Target, shikimate kinase from an unclassified Elusimicrobiota bacterium: MNIVLTGFMGTGKSSVGKKLADLLGWQYFDTDEMIEHDTRTTIADIFDKRGEPFFRNEETRAARSISKKNNCVIATGGGIVLKKENMEIFEKTSLIVNLSASPEVIFERTKNDTTRPLLNKPDPMQEIIKLLEARKPYYVRCNISINTDNLSVDEVVEKIAEYARNQLNKNSR

Starting design, a 78-residue minibinder: MDIEEFLKERGFELLAEKEKEDGTTFYIVYSEAAEKLFLVRKTPDGEIRVKLLGGEDIDLELAKRIAESVDWDKVEKL

Here is the predicted structure of the unmutated complex.
Amino acid sequence: MNIVLTGFMGTGKSSVGKKLADLLGWQYFDTDEMIEHDTRTTIADIFDKRGEPFFRNEETRAARSISKKNNCVIATGGGIVLKKENMEIFEKTSLIVNLSASPEVIFERTKNDTTRPLLNKPDPMQEIIKLLEARKPYYVRCNISINTDNLSVDEVVEKIAEYARNQLNKNSR
Amino acid sequence: MDIEEFLKERGFELLAEKEKEDGTTFYIVYSEAAEKLFLVRKTPDGEIRVKLLGGEDIDLELAKRIAESVDWDKVEKL
């Protein structure tokens, strides 16, 4: 069994994913990092030299590679969750856990990133709300969604681990 | 290579551009596949380079709003 984490920025996919993998004794992967490792280049270089069709194929190859593994925690990046084929691949071998946060919490966790033009707008909260609404149809495609507003990273990790253990016990019978 | 052809072949949508006095042109582009903004620099002699502009996943509508308010002096230093 694998665990696939989805969620918007500021929901803690990387921090939660790394700690969860450590707690379970599992490997941790990030799909964007897998693509860069497997191609031995950066995403920017992929788009410079090859372009979108190659990148979309590498996203699907990453999903297929994950489906052949066991005991992995995977953080999703890029547009991998937007393509139905990739999510169908994940659903066959993985528990899909969505991490959510309110617009207020996302803003607080990201507000000091001065490289984001979004946060320089007159109403950055409204922009976060619009982006979350656009992503909602894709994030509801999950086994469980965990709101992180009032939870530490360790508390989120414990909830995921408990859910995963309960699912393994149901399947082992 | 023509910049319009380069952008089409990579699946980039052009959101903004700025030509400098030395003939270098900067383009802010969006990839739906990566859900990210990129900076494309084209020199007068035709060399093209691509850099990631922020690491976060964003949709096209947010990308357009970011491109409308870009600080070109900061962007060219990336």

The target site includes a helical stretch from Ile43 to Glu59, loops around Met9, Gly79 and Thr115, and helical residues from Pro124 to Leu132. All structures and binding effects described here are computed, and none are measured. Edited residues belong to the binder, and the residues they contact belong to the target.

## Candidate 1

E4R in the first helix and G54I in a loop are applied to the starting design, which has no reliably modelled position on the target. Predicted affinity increases, and this becomes the working design. Arg4 makes no lasting contact, while Ile54 grazes Thr114, Thr115 and Leu118. Replacing glycine may stiffen the loop, although the edits are not tested separately.

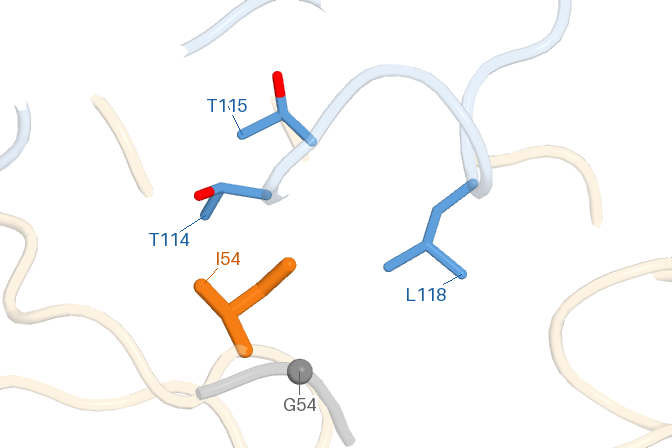
G54I beside target Thr114, Thr115 and Leu118, with the old residue in gray, the new one in orange and the target in blue. Throughout, dashed lines are the polar contacts of just the one model drawn; the discussion ignores those that don't recur across predictions.

## Candidate 2

K36A removes a strand lysine's salt bridge to Asp32, and I54M replaces the isoleucine next to Thr115. The predicted effect is strongly negative, and no dependable binding geometry remains. The lost charge pair is a plausible cause, as is the more flexible methionine.

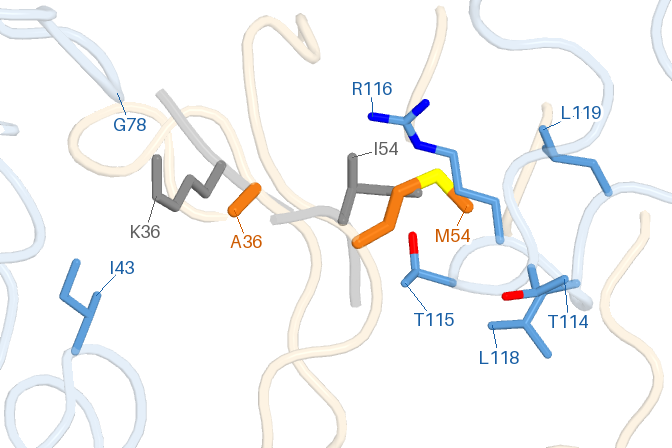
I54M and K36A, with target residues including Ile43, Gly78, Thr115 and Leu118.

## Candidate 3

A33Q, V50A and S69L are combined. Ala33 rests against Glu52 and Arg56 and forms a backbone hydrogen bond with Gly79. Val50 contacts Asp48, and the backbone of Ser69 bonds to Asn120. The edits are predicted to impair binding, and the binder's placement becomes uncertain. Glutamine may crowd the space that alanine fits, but any of the three could be responsible.

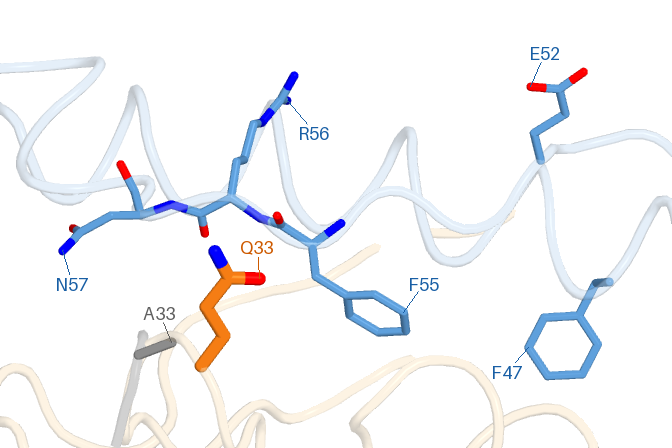
A33Q among target Phe47, Glu52, Phe55 and Arg56.

## Candidate 4

S69N alters the second-helix serine bonded to Asn120. K74E reverses the charge of a third-helix lysine that bonds to the Pro117 backbone and lies against Leu118. Predicted affinity increases markedly, and both edits enter the working design.

Asn69 keeps the backbone bond, contacts Lys121 and hydrogen-bonds to Glu127, while Glu74 only brushes Pro117 and Leu118. Elsewhere, binder Asp57 and Asp59 gain contacts with target Met9 and Phe8, respectively. The longer polar reach of asparagine may explain the gain.

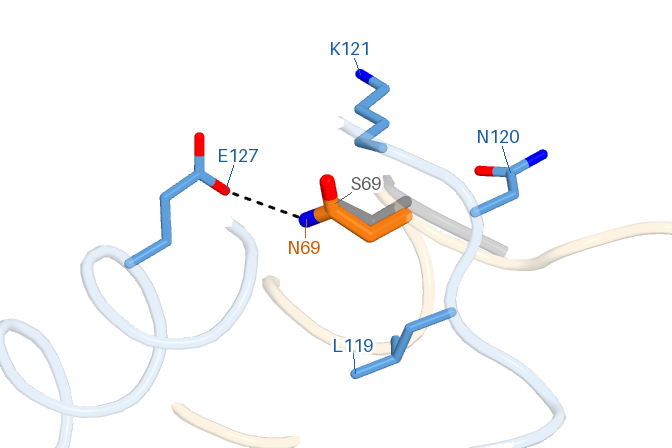
S69N near target Asn120, Lys121 and Glu127.

## Candidate 5

A33K changes the alanine beside Glu52 and Arg56, E61L replaces a helix glutamate with no stable contact, and V70I alters a loop valine whose backbone bonds to Asn120. Predicted affinity decreases sharply, leaving no well-defined complex. Like glutamine, lysine may be too long for position 33, and it would also bring positive charge near target Arg56.

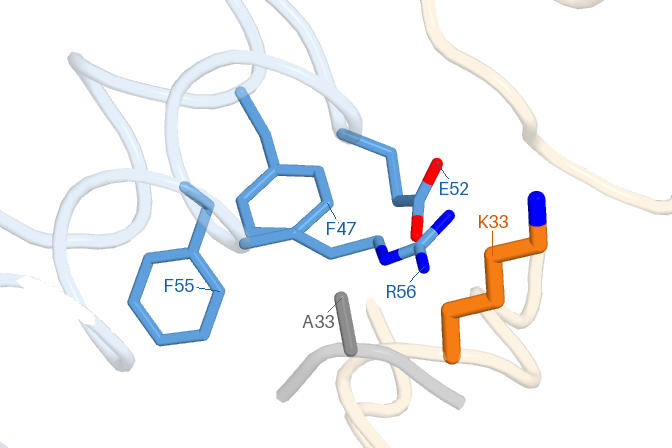
A33K with target Phe47, Glu52, Phe55 and Arg56.

## Candidate 6

R10L replaces a first-helix arginine that bonds to the backbones of Phe47, Asp48 and Glu52 and lies against Gly51. E56N neutralizes a loop glutamate that touches Met9 and sits near the like-charged Asp113. The pair is predicted to impair binding severely, and the binder cannot be placed reliably. Leucine has no side-chain hydrogen-bond donors, a loss that may outweigh any relief of repulsion.

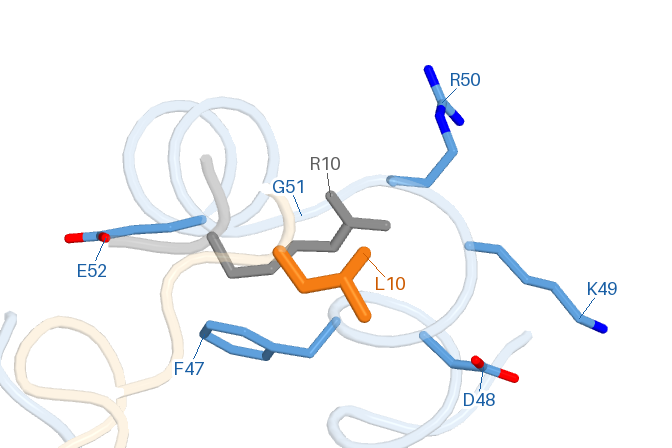
R10L beside the target segment from Phe47 to Glu52.

## Candidate 7

F12L shrinks a loop residue contacting Phe47, I48K changes a strand residue that skims Asp48, and D73K reverses a charge with no lasting target contact. The predicted effect is positive, and all three are carried forward.

The edited positions contact much the same residues as before. However, binder Arg10, Ala33 and Val50 gain contacts with the target's Phe47 or Phe55, while binder Glu32 and Asp59 lose contacts with Leu82 and Phe8. The smaller leucine may let the binder settle more closely around Phe47.

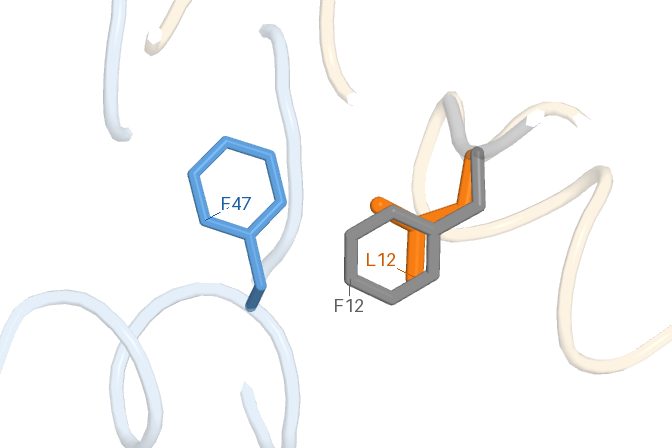
F12L next to target Phe47.

## Candidate 8

K48L replaces the lysine at the edge of Asp48, and D59S removes a loop aspartate's salt bridge to Arg135. Predicted affinity decreases substantially. Leu48 remains peripheral, and Ser59 contacts Leu131. Binder Glu35 now pairs with target Arg135 and binder Arg65 with target Glu127, but binder Glu32 loses its bridge to target Arg56. This rearrangement may be less favorable overall despite its new charge pairs.

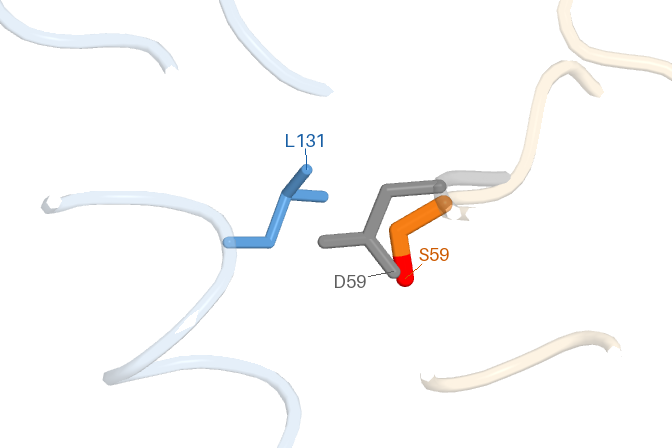
D59S near target Leu131, with the earlier binder superimposed on the new pose.

## Candidate 9

V29A and L78Q alter a strand residue and a loop residue without persistent target contacts. I58A shortens a loop residue that lightly touches Phe8 and Met9. Together they are predicted to improve binding, and the candidate becomes the working design.

Neither alanine holds a contact, whereas Gln78 reaches Leu118. Binder Gly55 and Glu56 gain hydrogen bonds to target Thr114, suggesting that less bulk at position 58 lets this loop reseat. Binder Asp59 loses its bridge to Arg135, so that loss alone is unlikely to explain candidate 8.

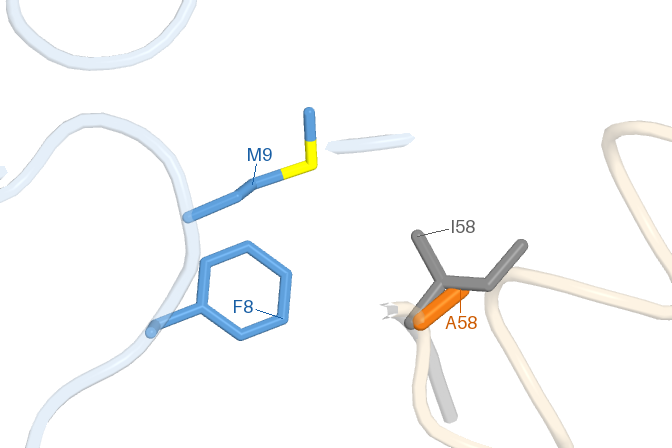
I58A with target Phe8 and Met9.

## Candidate 10

A34I enlarges a loop alanine lying against Phe47 and Phe55, and K51A trims a strand lysine that grazes Ala44. I66D puts a charge in place of a helix isoleucine contacting Thr115 and Met125. The predicted effect is strongly negative, with no credible docking arrangement. Both crowding of the phenylalanines and an aspartate against a largely nonpolar surface are plausible causes.

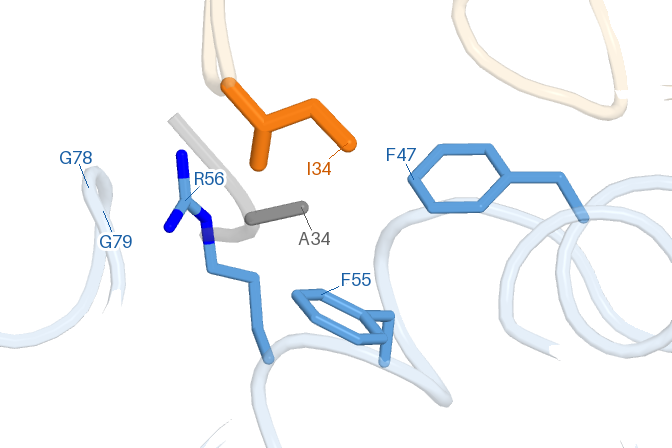
A34I among target Phe47, Phe55, Arg56, Gly78 and Gly79.

## Candidate 11

A34N changes the same alanine. N69I and V70Y replace residues whose backbones bond to Asn120, with Asn69 also touching Pro124. Predicted affinity decreases steeply, and the complex is again poorly defined. Position 34 may lack room for either a polar or a nonpolar enlargement. Position 69 may also disfavor hydrophobic residues, consistent with candidate 3.

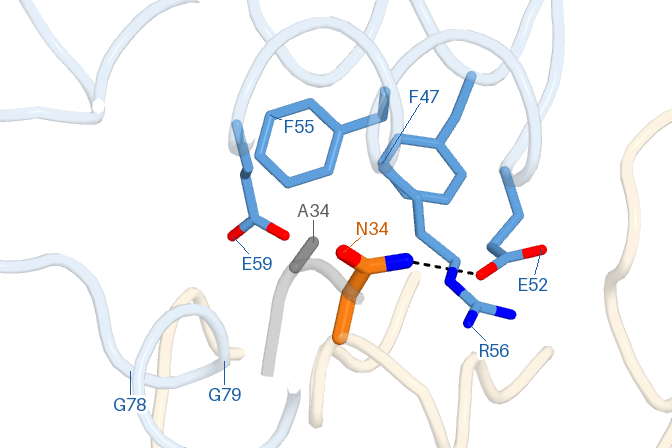
A34N with target residues including Phe47, Phe55, Glu59 and Gly79.

## Candidate 12

L12F restores the original residue next to Phe47, and L53Y enlarges a loop leucine contacting Leu118. These edits are predicted to impair binding greatly, and the model finds no trustworthy placement. Earlier designs accommodate Phe12, so the bulky tyrosine is the likelier cause, though the surrounding sequence has since changed.

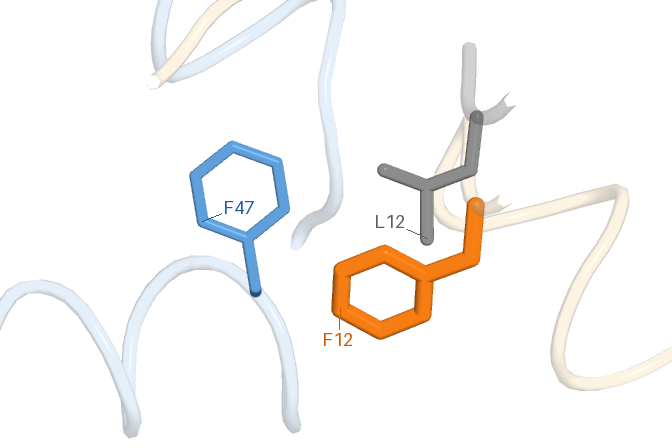
L12F beside target Phe47.

## Candidate 13

K36F replaces the lysine paired with Asp32. E56R reverses the glutamate that now contacts Met9 and Asp113 and hydrogen-bonds to Thr114 and Thr115. The predicted effect is heavily negative, and the binding mode becomes unresolved. Although arginine could complement target Asp113, it cannot accept hydrogen bonds as a carboxylate does. As in candidate 2, the Asp32 salt bridge is also forfeited.

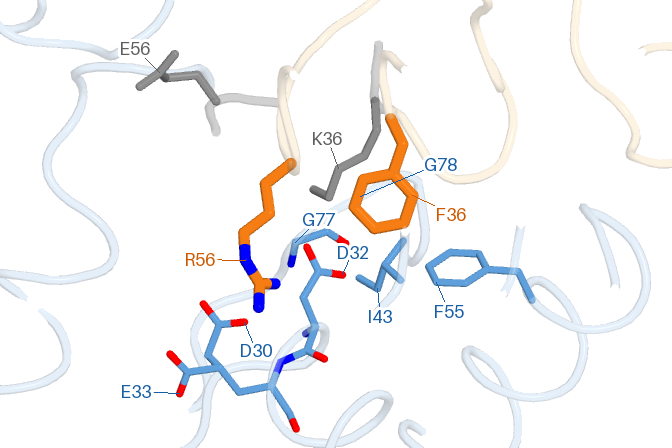
E56R and K36F superimposed on the working design's pose, with target residues including Asp30, Asp32, Phe55 and Gly78.

## Candidate 14

R10K alters the arginine bonded to the Phe47 and Asp48 backbones, and E35M replaces a strand glutamate against Gly78, Gly79 and Leu82. D71Y changes a loop aspartate that contacts Asn120 and shares a backbone bond with Leu118. Predicted affinity decreases by a wide margin.

Met35 keeps its neighbors, and Tyr71 keeps the backbone bond but leaves Asn120. Lys10 bonds to the Lys49 backbone in place of Phe47 and Asp48, and binder Ala33 and Val50 lose their bonds to Gly79 and Asp48. Taken with candidate 6, this suggests that arginine's forked hydrogen-bonding group matters beyond its charge.

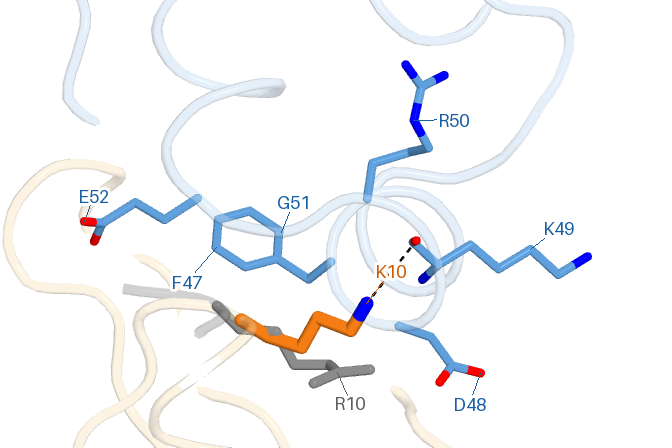
R10K along target residues Phe47 to Glu52.

## Candidate 15

V70I enlarges the valine bonded to Asn120, and E74K restores lysine at a position touching Leu118. Predicted affinity is essentially unchanged, and the working design stays as it is. Ile70 retains the backbone bond, and Lys74 regains its bond to Pro117. This tolerance suggests that S69N drives the gain in candidate 4, and that A33K or E61L drives the loss in candidate 5.

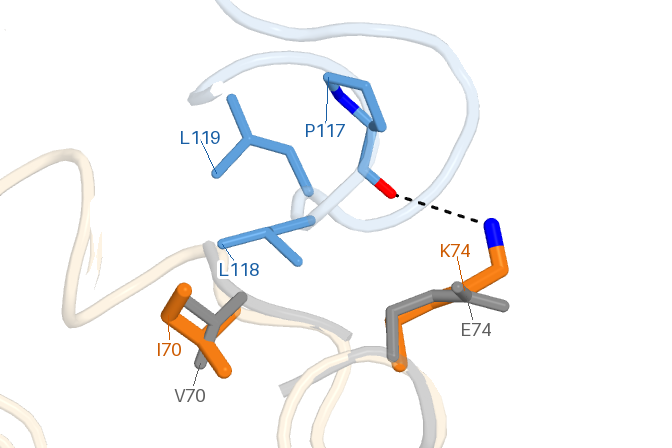
E74K and V70I near target Pro117, Leu118 and Leu119.

## Final design

Candidate 9 is the best design overall, with a confidently modelled interface and far higher predicted affinity than the start. It carries E4R, F12L, V29A, I48K, G54I, I58A, S69N, D73K, K74E and L78Q.

Final sequence: MDIREFLKERGLELLAEKEKEDGTTFYIAYSEAAEKLFLVRKTPDGEKRVKLLIGEDADLELAKRIAENVDWKEVEKQ

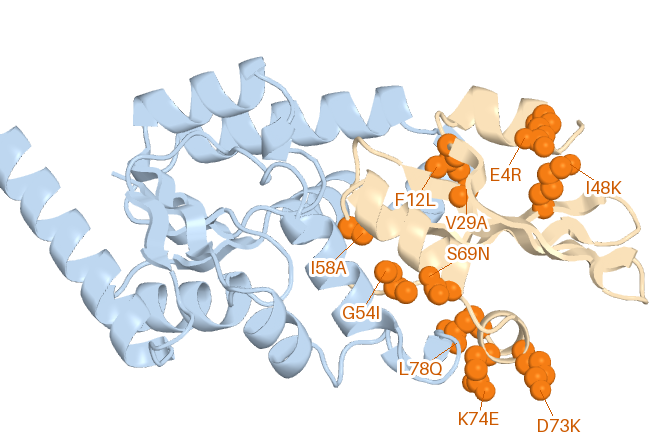
The final complex, with the target in pale blue, the binder in pale orange and side chains that differ from the start as orange spheres.

Because every candidate combines edits, the preferences at single positions are inferences. Around target Phe47 and Phe55, the predictions favor arginine at binder position 10 for backbone hydrogen bonds, alanines at 33 and 34, and nonpolar contacts from Leu12, Phe38 and Val50. They also favor binder Lys36 opposite target Asp32, and binder Glu56 bonding to the target's Thr114 and Thr115.

Toward target Leu118, Asn120 and Met125, the favored binder has aliphatic residues at 53, 54 and 66, asparagine at 69, and backbone hydrogen bonds from 69 to 71. Positions 70 and 74 appear to tolerate some variation. The predictions argue against added bulk at 33, 34 or 53, replacement of Arg10, Lys36 or Glu56, charge at 66 and hydrophobic side chains at 69.